User: What is the target?

Model: It is a DUF3168 domain-containing protein from Aeromonas, and the sequence used may be just one domain of it. The site is a face of beta strands, together with neighboring loops and the start of a helix.

User: Here are the target and the 66-residue minibinder we start from.

Target: MIFREAFHRLISGALGIEPYPGTVPQEAALPAAGYFLTSPVQAARTLEGGITLQSHNWQIDLFATRRTELDELANRLSALDGTTTDQFQRVTVLDARDAKSEGGSELRAIVEIQTTNRRNRA

Starting binder: PPLNPEDATDEEVRAVLRAFESFQDEAFESDDPDEFLADPENAELNERLLAYYLAYRDEYVRRRNQ

Co-folded model of the target and the binder:
Amino acid sequence: MIFREAFHRLISGALGIEPYPGTVPQEAALPAAGYFLTSPVQAARTLEGGITLQSHNWQIDLFATRRTELDELANRLSALDGTTTDQFQRVTVLDARDAKSEGGSELRAIVEIQTTNRRNRA
Amino acid sequence: PPLNPEDATDEEVRAVLRAFESFQDEAFESDDPDEFLADPENAELNERLLAYYLAYRDEYVRRRNQ
């Protein structure tokens, strides 16, 4: 619960638009973004024994009608690379790429982000 | 759902997308989403639903762009 809401807030703040948790609806006004979790939990143990770092992989779809607008959104997400927030010990941008466009006015990009947070087991 | 998303109806496409989204919502509404998704039965279902989701999402976007 907490890390999904934290991720939502992270990308909403970076993008400057409210993202959809999942598929961007057909009727959504562009520009728009959607996101979802793509991996199971990846944990690393710490020397302290009771604290575990957990990593989650996310995919974000970005949609816009103009190239400059789409590029700006992707750049805003890419700027998160290497940052730390109150909720995430590390944010890593794994990939940012254009998705194939099959015509039409809508442009699409895909950004992949890994977040790492502390989990206290104790 | 059809193996090839291009063979699916619009309704079937939306249903595949919603199935994954609803499953993820269930995981995040649980007491511990990480443990929920680590459970072998849930991990297997998530993997299968995600695979369908990714394929059908591309088809959904393709139809929107016609």

How do they meet?

Model: The structures and binding effects here are a prediction model's presumably sensible estimates, and none is measured. The binder has three helices. The first and third surround target Phe36 and reach the loop around target Thr23, while the short second helix sits by target Phe3. All changes are in the binder, and each step is compared with the current lead, initially this starting design.

User: The first step is E6R with N46F. Neither Glu6, in the opening loop, nor Asn46, in the third helix, has a steady target contact. What happens?

Model: The design ranks far worse and is dropped. The model cannot place it confidently, and no original contact at either position explains why.

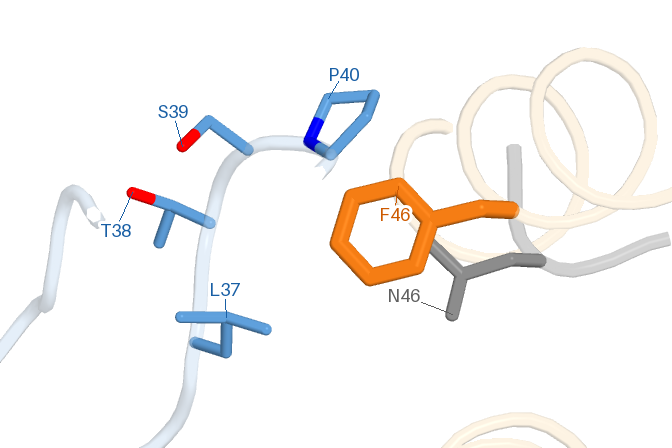
N46F near target Leu37, Thr38, Ser39 and Pro40, with the old side chain gray, the new one orange and target residues blue. Only one of the repeated predictions is pictured each time, with dashes for its possible hydrogen bonds; the text follows the consensus of the predictions, so the two can differ.

User: What about R14E, R18E and R57Q? The first two positions make no steady contact. Arg57, in the third helix, lies against target Phe36, hydrogen-bonds to Gln59 and forms a salt bridge with Asp61, close to the like-charged Arg108.

Model: The modelled interface deteriorates sharply, leaving no reliable pose. Neutral glutamine cannot keep the salt bridge, though the two charge reversals in the first helix may also contribute.

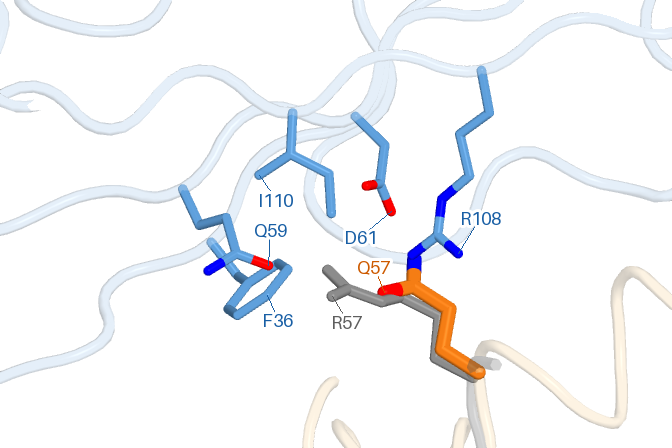
R57Q overlaid on the earlier pose, near target Phe36, Gln59, Asp61 and Arg108.

User: And L37Q, L50Y and R57Y? Binder Leu37 only grazes the target's own Leu37, Leu50 rests on target Phe36 and Thr38, and Arg57 holds that salt bridge.

Model: This is a much poorer predicted binder, with no dependable placement. Two bulky tyrosines might crowd target Phe36, and the charge pair with Asp61 is again impossible.

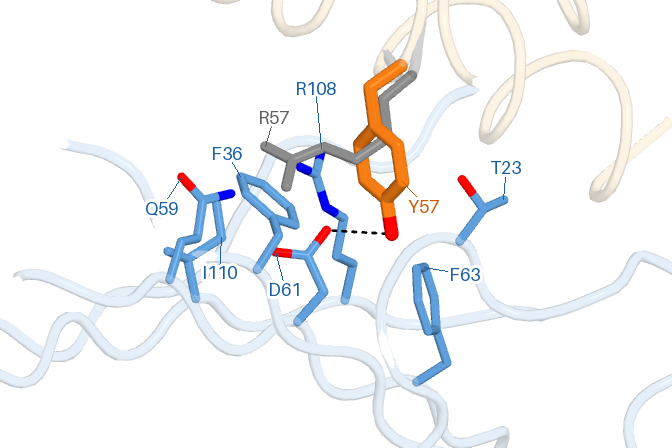
R57Y near target Thr23, Phe36, Asp61 and Arg108.

User: Suppose N46F comes with R57K, replacing the noncontacting Asn46 and the arginine paired with target Asp61.

Model: The modelled interaction gets much weaker, and the pose is uncertain. Lysine keeps the positive charge, so the contacts offer no clear explanation.

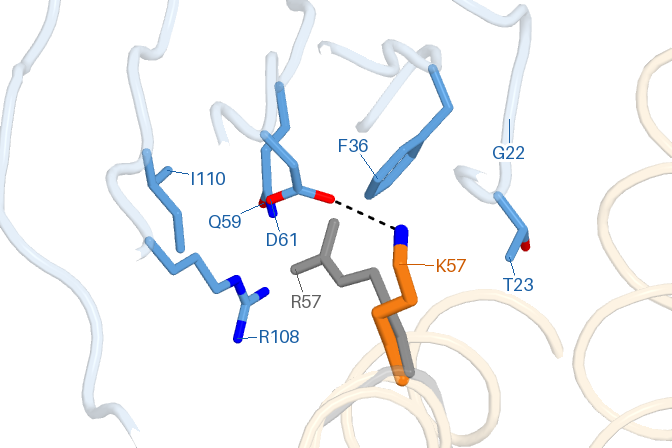
R57K near target Thr23, Phe36, Asp61 and Arg108.

User: Next are E29K, at a first-helix position with no steady contact, and R57T, at the same salt-bridging arginine.

Model: That pair ranks far worse, with no trustworthy pose. Threonine is short and uncharged, which probably leaves target Asp61 without a partner.

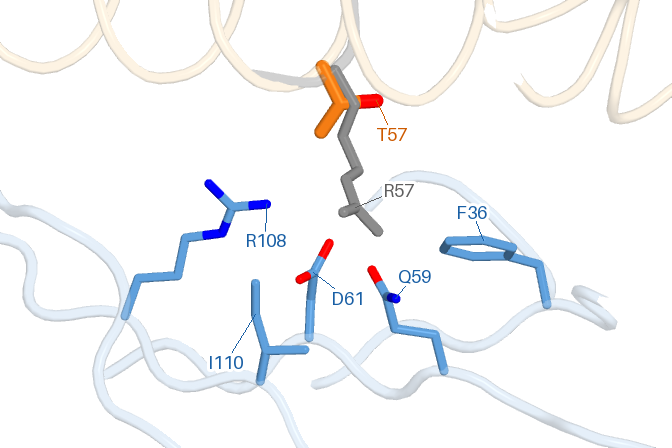
R57T overlaid on the earlier pose, near target Phe36, Gln59 and Asp61.

User: How about R14S, which has no steady contact to lose, with R57E, facing target Asp61?

Model: Again the predicted binder is far poorer and cannot be placed with confidence. Glutamate would put one negative charge against another, a plausible cause.

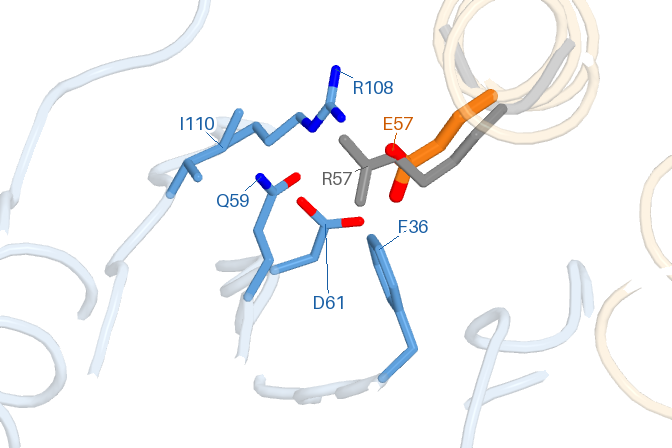
R57E overlaid on the earlier pose, near target Phe36, Asp61 and Arg108.

User: Binder Phe20 and Leu54 both press on target Phe36. What do F20N and L54I do?

Model: They greatly weaken the modelled interaction, and no convincing pose emerges. Asparagine removes a large nonpolar surface, while isoleucine branches nearer the backbone than leucine. Either could spoil the fit around the target's ring.

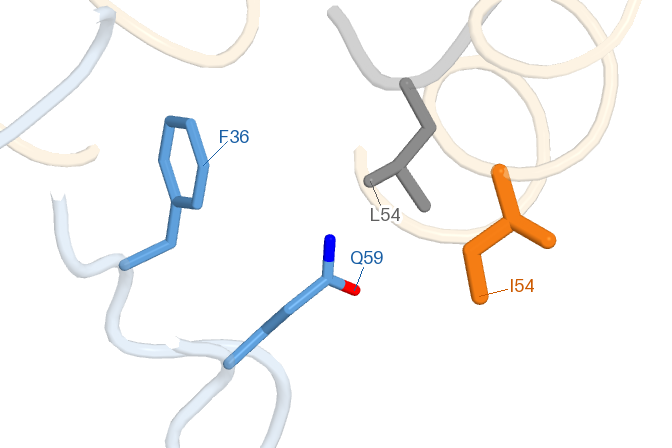
L54I near target Phe36 and Gln59.

User: Then L17H and R64I? Leu17 touches target Thr23. Arg64, near the binder's end, hydrogen-bonds to the backbone of target Val24, rests on Gln26 and pairs with Glu106.

Model: The modelled interface deteriorates badly, and its geometry is unresolved. Isoleucine can make neither of arginine's polar links, and histidine may fit poorly against Thr23. The starting design is still the current lead.

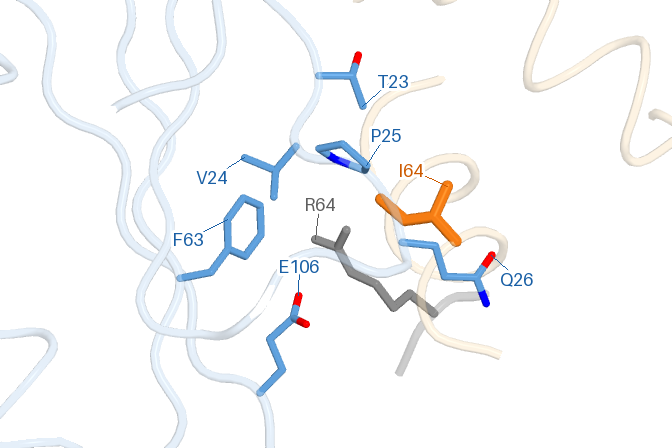
R64I overlaid on the earlier pose, near target Val24, Gln26 and Glu106.

User: What of A43K, E44R and N46F? All three sit early in the third helix, without steady target contacts.

Model: This design ranks better and becomes the current lead. Phe46 lies across target Leu37, Thr38, Ser39 and Pro40, Lys43 touches target Val41, and Arg44 makes no steady contact. Binder Leu37 now reaches target Pro40, and binder Asn65 gains contact with Gly104 and a hydrogen bond to the Glu106 backbone. The hydrogen bonds from binder Arg57 to Gln59 and from Arg64 to Val24 disappear.

Burying the new ring probably helps, but N46F also appears in two rejected designs, so the credit belongs to the combination.

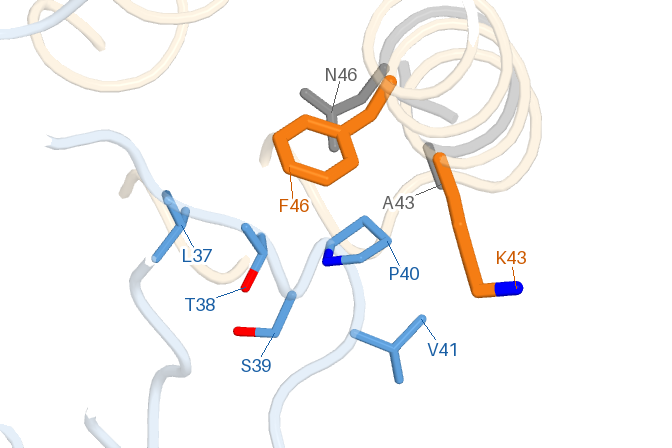
N46F and A43K near target Leu37, Thr38, Ser39, Pro40 and Val41.

User: From there, what about D25L, K43P and F46W? Asp25 forms a salt bridge with target Arg4, and the other two make the contacts just described.

Model: The modelled interaction becomes far weaker, with no credible pose. Leucine gives up the charge pair, proline may distort the helix, and tryptophan may be too large. Their effects cannot be separated.

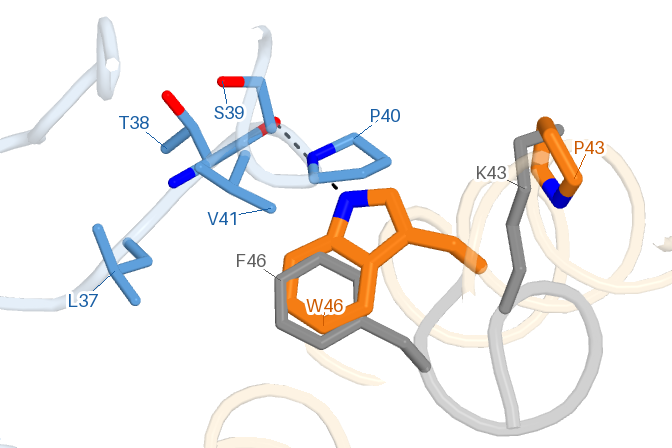
F46W and K43P near target Leu37, Thr38, Ser39, Pro40 and Val41.

User: Now take E6R with R57K. Glu6 has no steady contact. In the current lead, Arg57 hydrogen-bonds to target Thr23, touches Phe36 and pairs with Asp61, still near Arg108.

Model: The modelled interface improves, and both changes carry forward. Lys57 keeps the links to Thr23, Phe36 and Asp61 without the close approach to target Arg108, while Arg6 just brushes target Glu102. Less repulsion may help. Yet each change appears in an earlier rejected design, so any benefit seems to depend on the rest of the sequence.

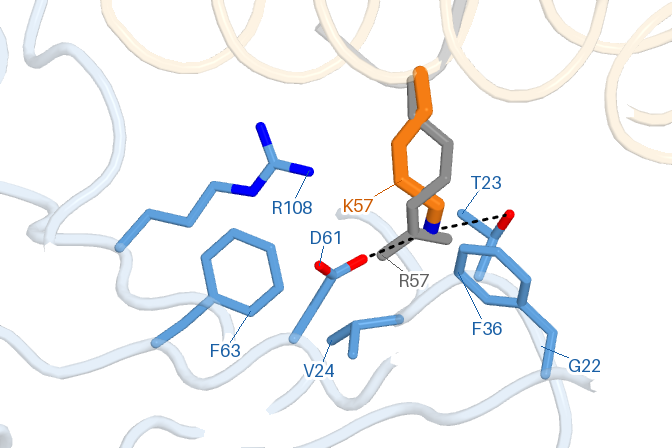
R57K near target Thr23, Phe36, Asp61 and Arg108.

User: And L37F with Y53F? Binder Leu37 rests on target Pro40. Tyr53 lies against target Phe36 and hydrogen-bonds to both the side chain and backbone of Thr23.

Model: The result is a much poorer predicted binder, so it is set aside. Phe37 touches target Pro40 and Val41, and Phe53 keeps Phe36 but loses the bonds to Thr23. Binder Lys57 also loses its bond to Thr23, and Asp34 parts from target Val41 and His56. The missing hydroxyl is a likely cause, though the larger Phe37 may also displace Asp34.

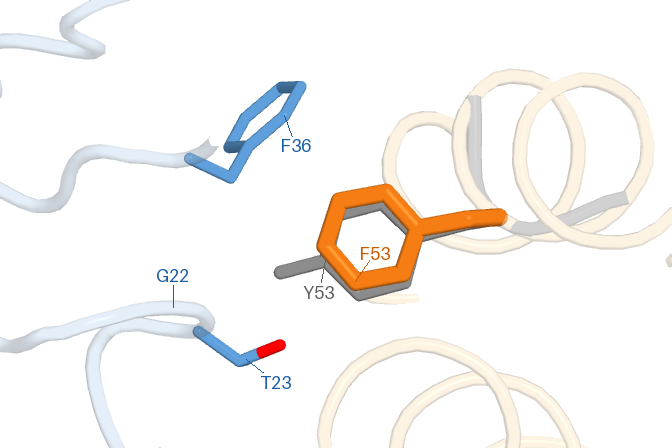
Y53F near target Gly22, Thr23 and Phe36.

User: What happens with D31E, in the loop after the first helix, and E47A, in the third? Neither position has a steady contact.

Model: The modelled interaction gets stronger, making this the current lead. Neither new residue contacts the target steadily, but binder Arg64 regains its hydrogen bond to the Val24 backbone. The effect may be indirect, since local contacts do not explain it.

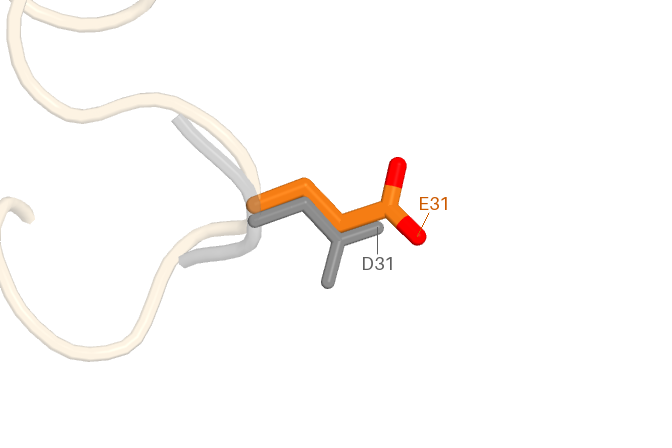
D31E, with no target residue close enough to draw.

User: How about S22G and Y52L, in the first and third helices, also without steady contacts?

Model: The ranking is essentially unchanged, and the current lead stays. The replacements make no steady contact either, which may be why they are tolerated.

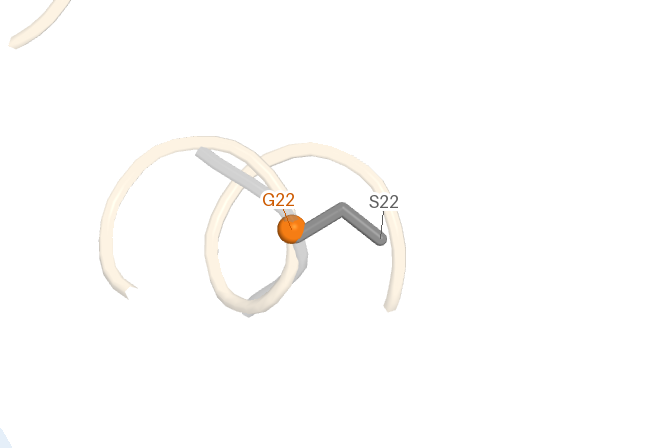
S22G, with no target residue near enough to show.

User: R18A and A55P fall in those same helices, and likewise replace residues with no steady contact. How do they fare?

Model: They rank far worse, and the model finds no secure placement. Proline lacks the backbone NH that a helix uses for hydrogen bonding, so it may disrupt the third helix, which carries much of the interface.

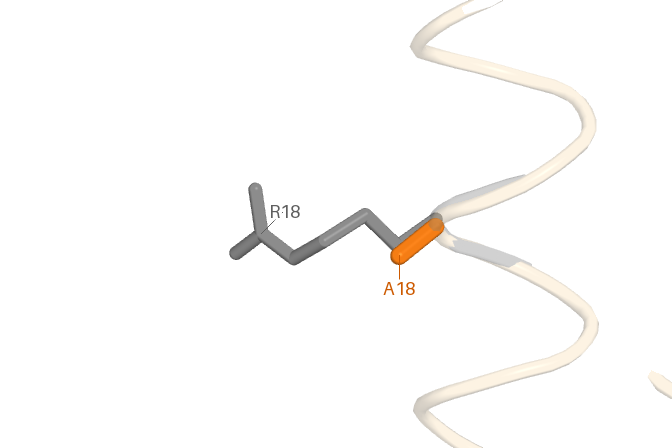
R18A overlaid on the earlier pose, with no target residue close enough to draw.

User: And K43Q with D58E? Lys43 now only skims target Pro40, while Asp58 forms a salt bridge with target Arg108.

Model: The modelled interface deteriorates greatly, leaving the pose in doubt. Glutamate keeps the charge but may be too long, or the positive charge at 43 may matter more than its contact suggests.

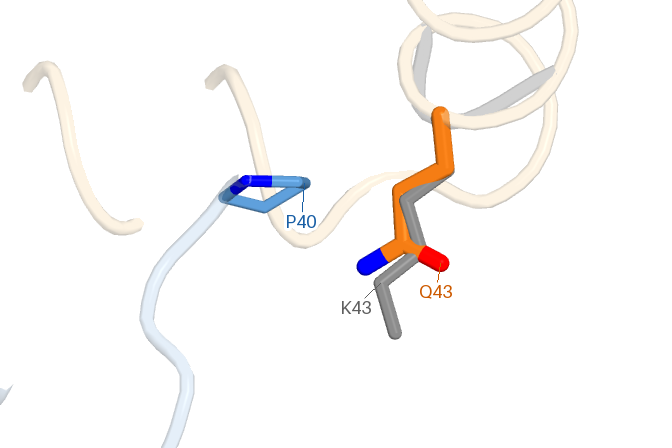
K43Q overlaid on the earlier pose, near target Pro40.

User: What about R62H and R64H? Arg62 lies against target Glu102, and Arg64 engages target Val24, Gln26 and Glu106.

Model: The modelled interaction weakens drastically, with no settled pose. Histidine is shorter and mostly neutral, so it probably serves these acidic target residues poorly.

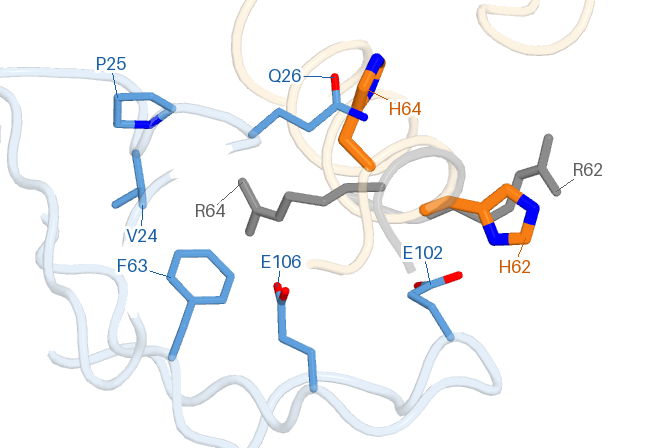
R64H and R62H overlaid on the earlier pose, near target Val24, Gln26, Glu102 and Glu106.

User: Consider R6E, A27V and K57Q. Arg6 and Ala27 have no steady contact here, while Lys57 touches target Phe36 and pairs with Asp61.

Model: This ranks far worse and gives no reliable pose. It fits the pattern that every variant without a positive charge at 57 fares badly, although each also carries other changes.

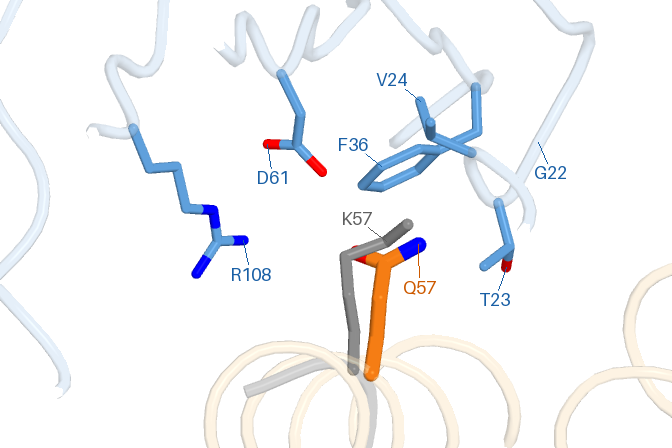
K57Q overlaid on the earlier pose, near target Phe36, Asp61 and Arg108.

User: And F20L, D34E and R64L? Phe20 rests on target Phe36. Asp34 touches target Phe3 and Val41 and hydrogen-bonds to Gln54 and His56. Arg64 holds target Val24, Gln26 and Glu106.

Model: The predicted binder is far poorer, and its placement is uncertain. Leucine offers less surface at 20 and no polar links at 64, while the longer glutamate may misalign the hydrogen bonds at 34.

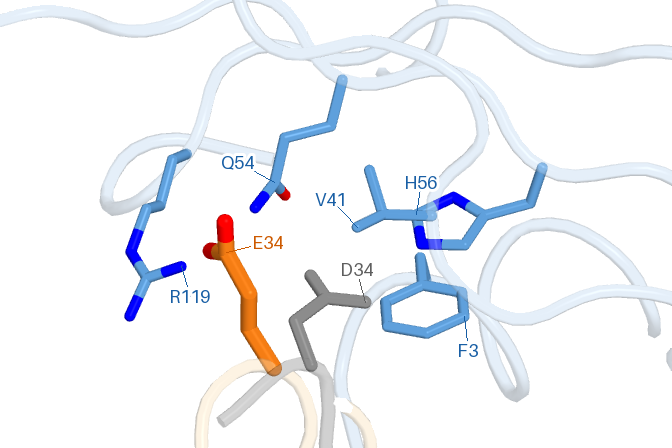
D34E overlaid on the earlier pose, near target Phe3, Val41, Gln54 and His56.

User: Which design is best overall?

Model: The one carrying E6R, D31E, A43K, E44R, N46F, E47A and R57K. It ranks far better than the start, and its predicted interface is confident.

Final binder: PPLNPRDATDEEVRAVLRAFESFQDEAFESEDPDEFLADPENKRLFARLLAYYLAYKDEYVRRRNQ

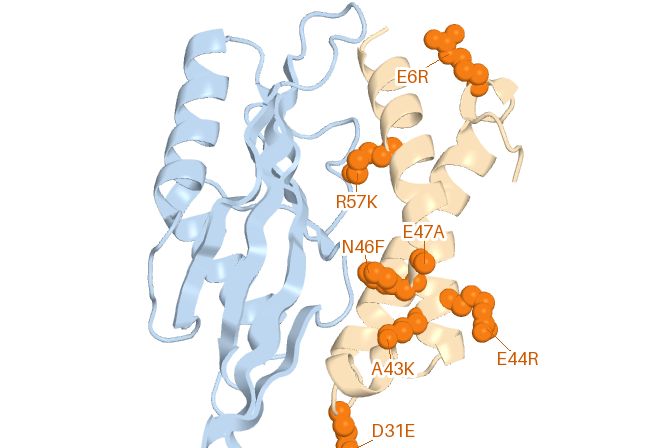
The whole final complex, with the target pale blue, the binder pale orange and side chains that differ from the start as orange spheres.

User: So what does this target want from a binder?

Model: The predictions favor a nonpolar center ringed by polar links, though the changes always come in groups, so single-position preferences are inferred. Binder Phe20, Leu50, Tyr53 and Leu54 enclose target Phe36. Binder Phe28 covers target Phe3 and Leu37, and Phe46 extends the contact to target Pro40.

Around that center, they favor hydrogen bonds from binder Tyr53 and Glu21 to target Thr23, and a short acidic residue at 34 for target Gln54 and His56. Positive side chains suit 57, facing target Asp61, and 64, facing Glu106, with lysine at 57 favored only in some sequences. Acidic residues at 25 and 58 meet target Arg4 and Arg108.

The predictions argue against removing the positive charge at 57 or 64, losing the hydroxyl at 53, shrinking Phe20 or putting proline in the third helix.